Tuning a two-helix minibinder against ribosome-binding factor A

Ribosome-binding factor A is a bacterial protein that helps the small ribosomal subunit mature. The target here came from Gammaproteobacteria, and its site spanned an early helix, neighboring strands and loops, and a long helix near the C-terminus.

Target sequence: MREFKRTDRVADQLQQELAVLIQREIKDPRLGMVTVSSVKVSRDLGYADIYITLLGENDAARIDENLKVLRHARGFLRSQIANRIKLRHVPELRFHYDESVVRGQRLSSLIDEAVADDRRRHEDDDEDEVR

Starting 75-residue binder: GDDDDDEEEEKLERLREGAEEVQRIIDDLKAKLRRIKRRKRRGGSPEDAAFIAALRAMIRLRRVQYRNIMAFLNQ

In silico complex, binder last:
């Protein structure tokens, strides 16, 4: 129990610091508006899996381009983390695209249809919701 | 130099615009979530639970995006 909370705290710290460091310190013009959606740290703190998203850019080529920039910068980012977080060992960073964006999009049209159908059946509810 | 200041200000403006867009997406997703939850209470359909779970996951993702942007803007 305690051990999971420690890795969760490290993951939370990494997420917070990387969200700022990536945008502030990487000066590559190919890097878009990257956000860090989650971080998972191995129990031995040897590895951290960093899941990213791109705001407004879901094209596979752009995703791959941004991941390449981040992976090239791994050593630099680890050095910056070492200066900002007091860890005995900074985990090795592994960058991944957050596939939950794709999963959400698969249901999006069905959800929109369900919302539209419900509106047609309950027009009075729409008048109340506008308020 | 002076050119660096202009690039930083442009980056900050893009991030502010991004935060506004994410907030609009969150608001839209929350409206859809409220409607599907009401439909489910009225007997709805079997897939409403899956729609609710998907909407909650999408909102959670967008809130993380918003927090990431604001963390940079507020440093």
């Amino acid at each position: 129990m305690r051990e999971f909370k420690r890795t969760d705290r490290v993951a939370d710290q990494l997420q917070q610091e990387l969200a700022v460091l990536i945008q502030r310190e990487i000066k590559d013009p190919r890097l878009g508006m990257v956000t860090v959606s989650s971080v998972k740290v191995s129990r031995d703190l040897g590895y951290a899996d960093i899941y990213i998203t791109l705001l407004g850019e879901n094209d596979a080529a752009r995703i791959d381009e941004n991941l390449k920039v981040l992976r090239h910068a791994r050593g630099f980012l680890r050095s910056q983390i070492a200066n900002r977080i007091k860890l005995r060992h900074v985990p090795e960073l592994r960058f991944h695209y957050d596939e939950s964006v794709v999963r959400g999009q698969r249901l999006s049209s069905l959800i929109d249809e369900a919302v539209a159908d419900d509106r047609r059946r309950h027009e009075d509810d729409d008048e109340d919701e506008v308020r | 130099g002076d050119d660096d200041d202009d690039e930083e200000e442009e980056k900050l403006e893009r991030l502010r615009e991004g935060a506004e867009e994410v907030q609009r997406i969150i608001d839209d997703l929350k409206a859809k979530l409220r409607r599907i939850k009401r439909r489910k209470r009225r007997g709805g359909s079997p897939e409403d639970a899956a729609f609710i779970a998907a909407l909650r996951a999408m909102i959670r993702l967008r809130r993380v995006q918003y927090r990431n942007i604001m963390a940079f803007l507020n440093q």

All structures were modeled, and every effect on binding is an estimate that no experiment has tested. Each step mutated the baseline, meaning the best design so far, and only improvements were carried forward.

The first step, R42S, loosened the predicted grip on the target. On the binder's first helix, Arg42 had formed salt bridges with target Asp118 and Asp125 and a hydrogen bond to His122. Serine, short and uncharged, held none of these.

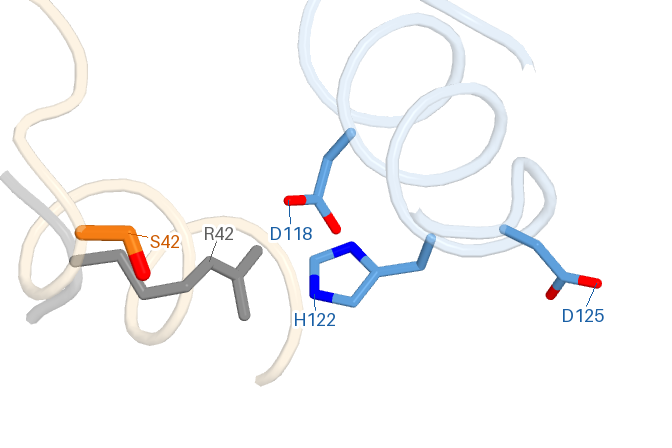
R42S, with the old side chain in gray, the new one in orange, and target Asp118, His122 and Asp125 in blue. Here and below, any dashes link polar atoms that lie close in one sampled model; a bond that most other predictions lack is treated as absent in the text.

The expected effect of K11W+R39M was weaker binding. Binder Trp11 kept lysine's hydrogen bond to the target's Gln23 backbone and also touched Arg24, while binder Met39 still rested on target Ala114 and Asp118. Removing a positive charge near that aspartate may have hurt, as may lost packing at binder Lys32 and Ile36.

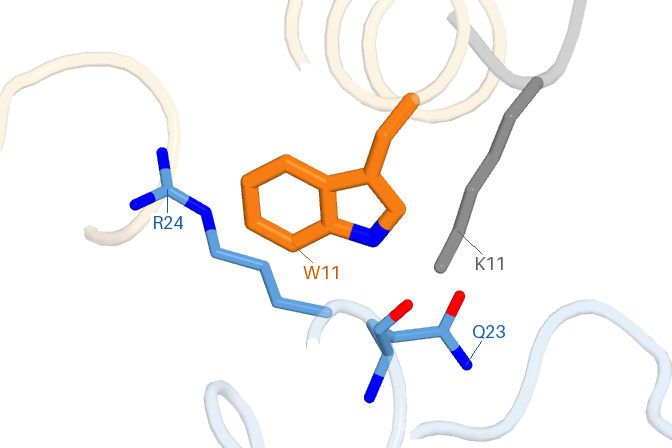
K11W beside target Gln23 and Arg24.

Next to the baseline, V22F+L55W was predicted to bind far worse. Binder Val22 had touched target Leu55, and the binder's own Leu55, on its second helix, had met target Ile111. The variant could not be placed reliably, perhaps because one or both aromatic replacements lacked room.

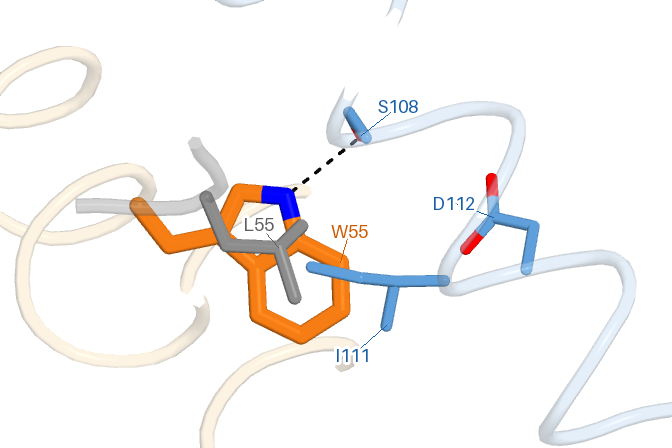
L55W near target Ser108, Ile111 and Asp112.

With L61I, computed binding came out about equal to the baseline. The binder's isoleucine preserved leucine's contact with target Val101 and added Ser100, a conservative swap with no evident benefit.

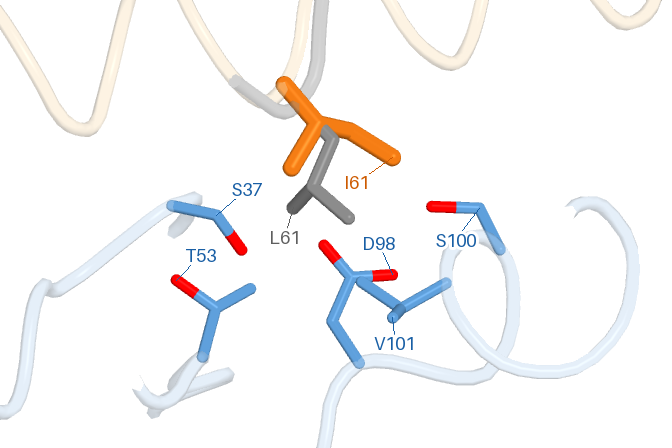
L61I with target Thr53, Ser100 and Val101.

The R35D+Q65N variant's modeled grip was looser. Binder Arg35 had paired with target Asp118 and Asp126, whereas aspartate paired with target Arg119, probably a poor trade on such an acidic stretch. Binder Asn65 kept glutamine's hydrogen bond to target Thr53 and added one to Thr35.

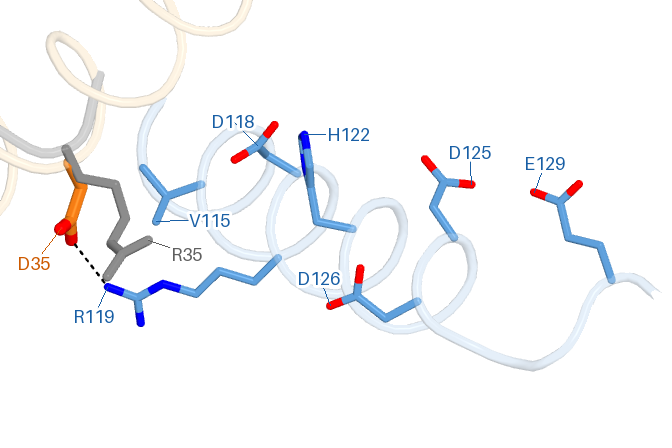
R35D among target Val115, Asp118, Arg119 and Asp126.

I36D+Q65T was expected to weaken binding greatly, and no trustworthy bound arrangement emerged. Binder Ile36 had sat against target Ala114 and Val115, a nonpolar patch likely to disfavor aspartate. Shortening binder Gln65 may also have cost its bond to target Thr53.

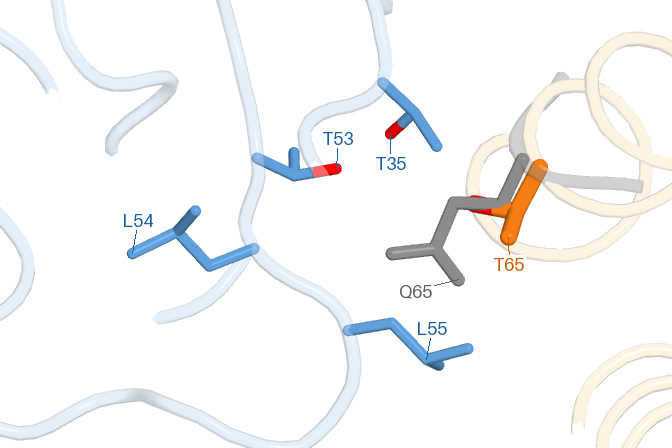
Q65T overlaid on the earlier pose, near target Thr35, Thr53 and Leu55.

Compared with the baseline, G18I+R39Q bound far worse in the prediction, leaving its placement uncertain. Binder Gly18 had only grazed target Met33 and Leu55, and binder Arg39 had lain against target Ala114 and Asp118. Crowding by isoleucine and loss of arginine's charge were both plausible causes.

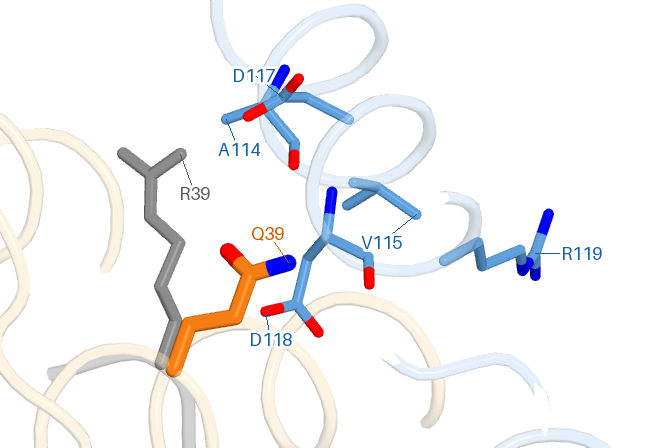
R39Q overlaid on the earlier pose, near target Ala114 and Asp118.

With L15E+L61A, predicted binding came out weaker. Binder Leu15 had packed against target Met33, which glutamate merely brushed, and binder Ala61 lost leucine's hold on target Val101. Both mutations gave up hydrophobic contact, so either could have been responsible.

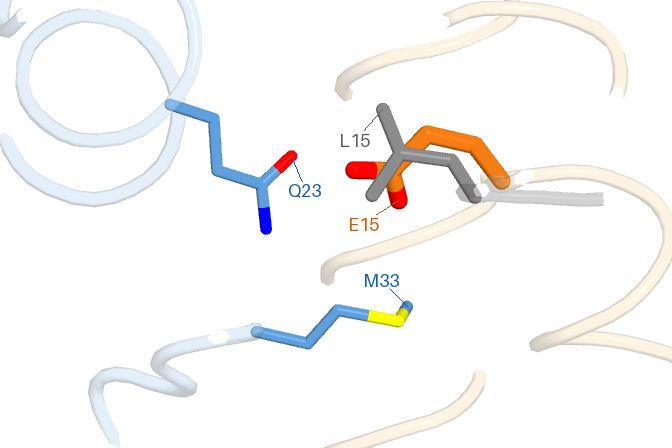
L15E beside target Gln23 and Met33.

V64I+N68Q tightened the modeled grip and became the baseline. On the binder's second helix, Gln68 kept asparagine's contact with target Ala19 and its hydrogen bond to the Val36 backbone, but leaned on Val36 in place of Thr35. Binder Ile64 only skimmed target Ser37, where valine had packed. The longer amide may have fitted the strand better, though neither mutation was tried alone.

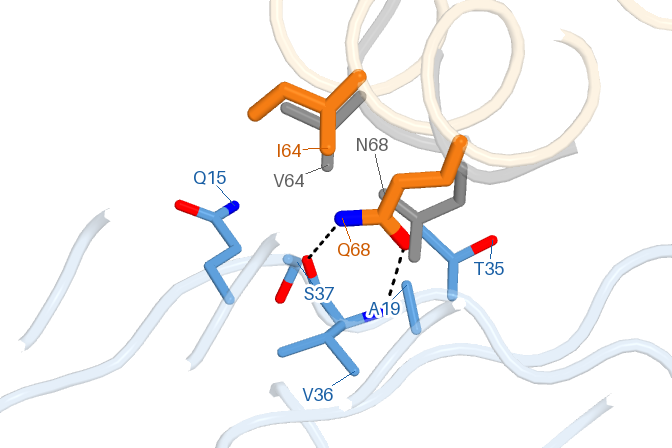
V64I+N68Q with target Ala19, Thr35, Val36 and Ser37.

The predicted effect of R14W was stronger binding, and it was kept. Binder Arg14 had hardly reached target Met33, while tryptophan lay against both Gly32 and Met33. Its broad ring probably suited this loop, where glycine leaves the backbone accessible. Binder Arg38 also gained a salt bridge to target Asp125.

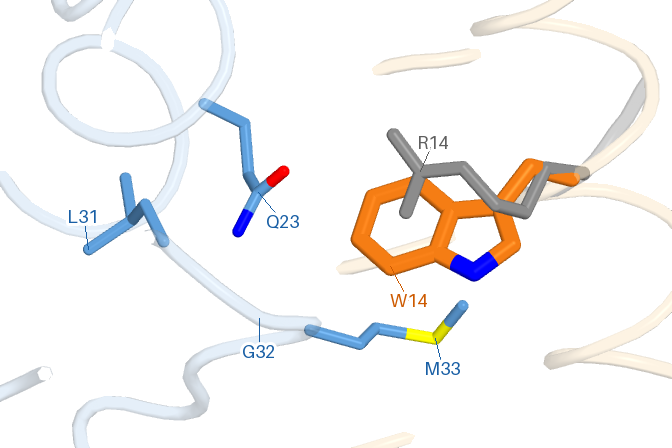
R14W near target Leu31, Gly32 and Met33.

Next to this baseline, I36Y+Q65H was computed to bind far worse. Binder His65 retained contact with target Thr35 and added Thr53 and a hydrogen bond to Ser37. However, binder Tyr36 lost isoleucine's packing on target Ala114 and Val115, and binder Arg35 lost its bridge to target Asp118, suggesting that tyrosine disturbed this region.

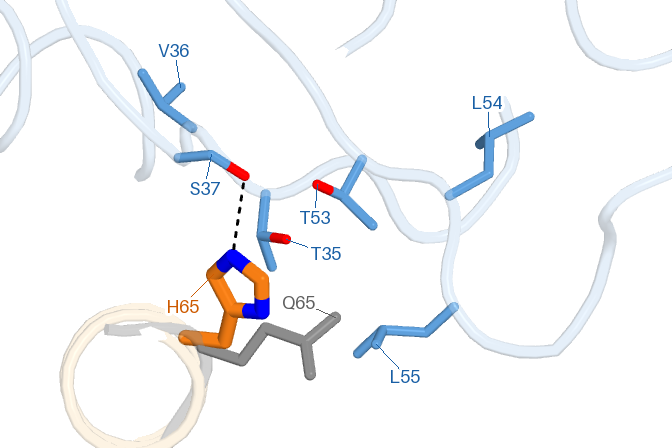
Q65H with target Thr35, Ser37 and Thr53.

With L55I, modeled binding came out about level with the baseline. Either binder side chain packed against target Ile111, so similar size and hydrophobicity apparently sufficed, despite some contacts shifting elsewhere.

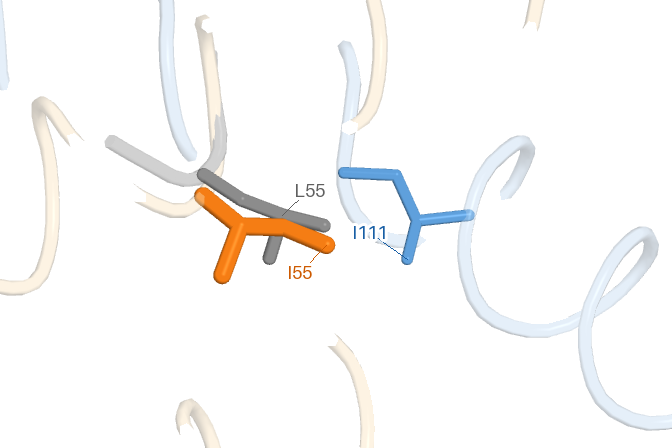
L55I beside target Ile111.

The R38H variant's predicted grip was essentially unchanged. Histidine gave up binder Arg38's salt bridge to target Asp125, suggesting that this pairing contributed little.

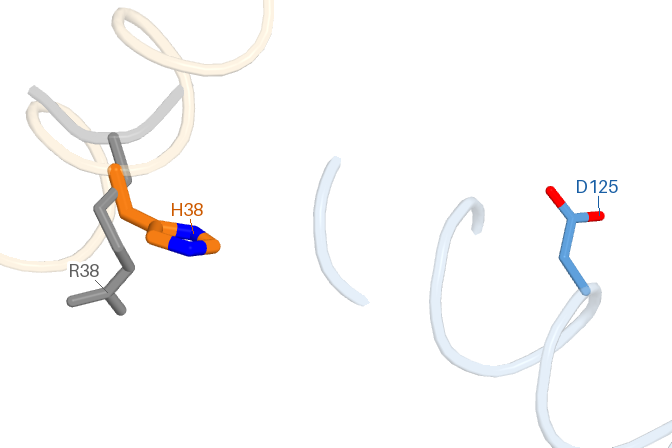
R38H near target Asp125.

L15H+Q75S was expected to strengthen binding, and both mutations joined the baseline. Binder His15 maintained leucine's contact with target Met33 while adding packing and a hydrogen bond to Gln23. Binder Ser75 bonded to target Arg24, as glutamine had. Histidine's ability to both pack and hydrogen-bond offered a plausible explanation, although its share was not isolated.

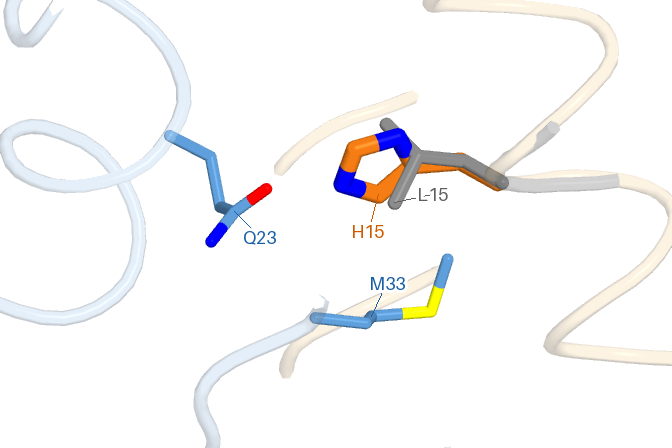
L15H beside target Gln23 and Met33.

Against the baseline, E10A+Q65A was predicted to bind about equally well. Binder position 10 had no lasting target contact either way. Binder Ala65 still touched target Thr35, but lost glutamine's hydrogen bond there and its contact with target Leu55, so both seemed dispensable.

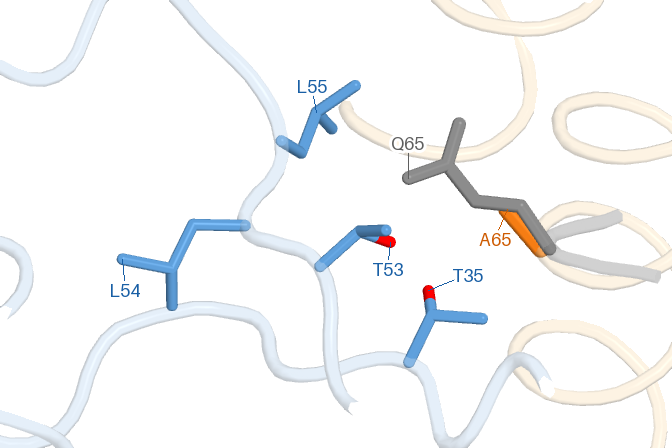
Q65A with target Thr35, Thr53 and Leu55.

With I25E, computed binding came out about the same. Binder Ile25 had only brushed target Leu55, and glutamate made no stable contact, so there was probably little to lose.

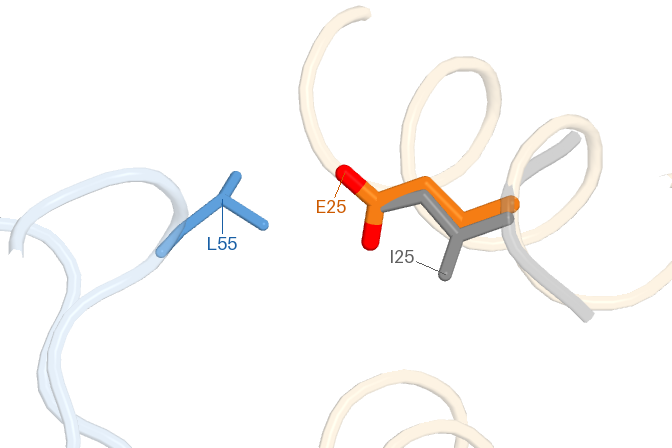
I25E near target Leu55.

The I36V+Q68V variant's modeled grip was far looser. Binder Val36 scarcely reached target Ile111 and Val115, giving up isoleucine's firm packing. Binder Val68 touched target Ala19 and Thr35, but its nonpolar side chain could not hydrogen-bond to the target's Val36 backbone. Either loss could have mattered.

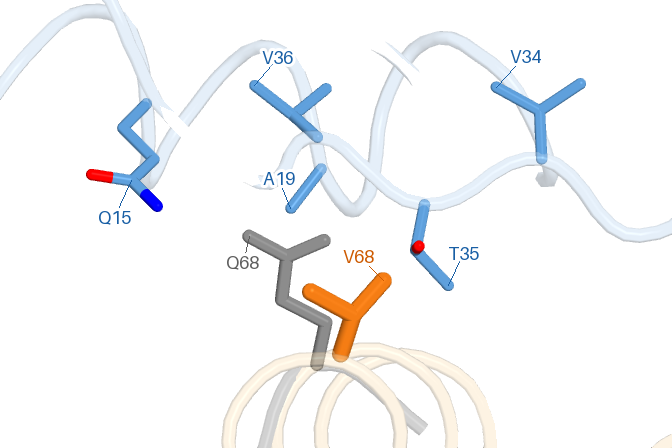
Q68V with target Ala19, Thr35 and Val36.

M70R was expected to make binding neither stronger nor weaker. Neither methionine nor arginine engaged the target steadily from this spot on the binder's second helix.

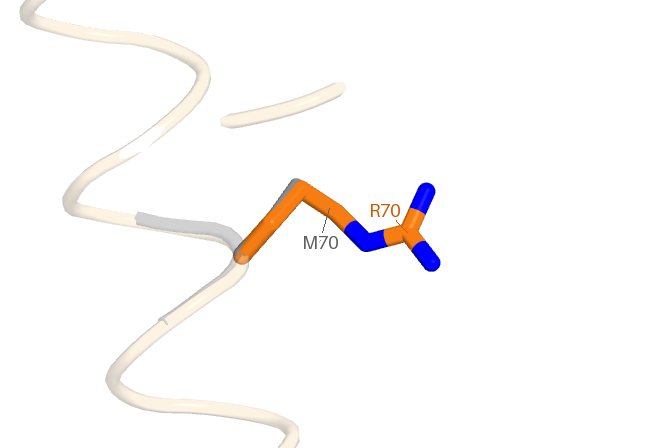
M70R, with no target residue close enough to draw.

The best design carried R14W+L15H+V64I+N68Q+Q75S and was predicted to bind far better than the start.

Final sequence: GDDDDDEEEEKLEWHREGAEEVQRIIDDLKAKLRRIKRRKRRGGSPEDAAFIAALRAMIRLRRIQYRQIMAFLNS

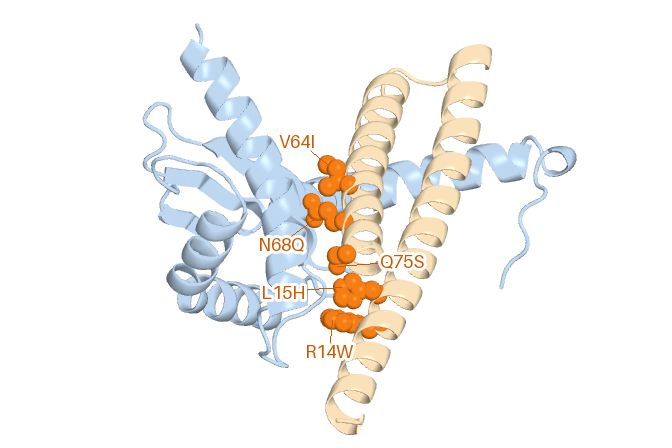
The final complex, with the target in pale blue, the binder in pale orange and the mutated side chains as orange spheres.

Around the target's early helix, loop and strands, the predictions favored packing combined with hydrogen bonds. The clearest case was tryptophan at binder position 14, against target Gly32 and Met33. Paired mutations supported binder His15 beside target Gln23 and Met33, and binder Gln68 at the target's Val36 backbone, with their respective partners Ser75 and Ile64 possibly sharing the credit.

Along the target's C-terminal stretch, the predictions favored arginines at binder positions 35 and 42 facing the aspartates, isoleucine at binder position 36 against target Ala114 and Val115, and leucine or isoleucine at binder position 55 against target Ile111. Every replacement of binder Ile36 accompanied a large predicted loss, though always alongside another mutation.

The changes to avoid appeared to be removing those arginines, replacing Ile36, sacrificing the hydrogen bond from binder position 68 and, more tentatively, adding bulk at binder positions 18, 22 or 55. Binder positions 10, 25, 38 and 70 tolerated the substitutions tried.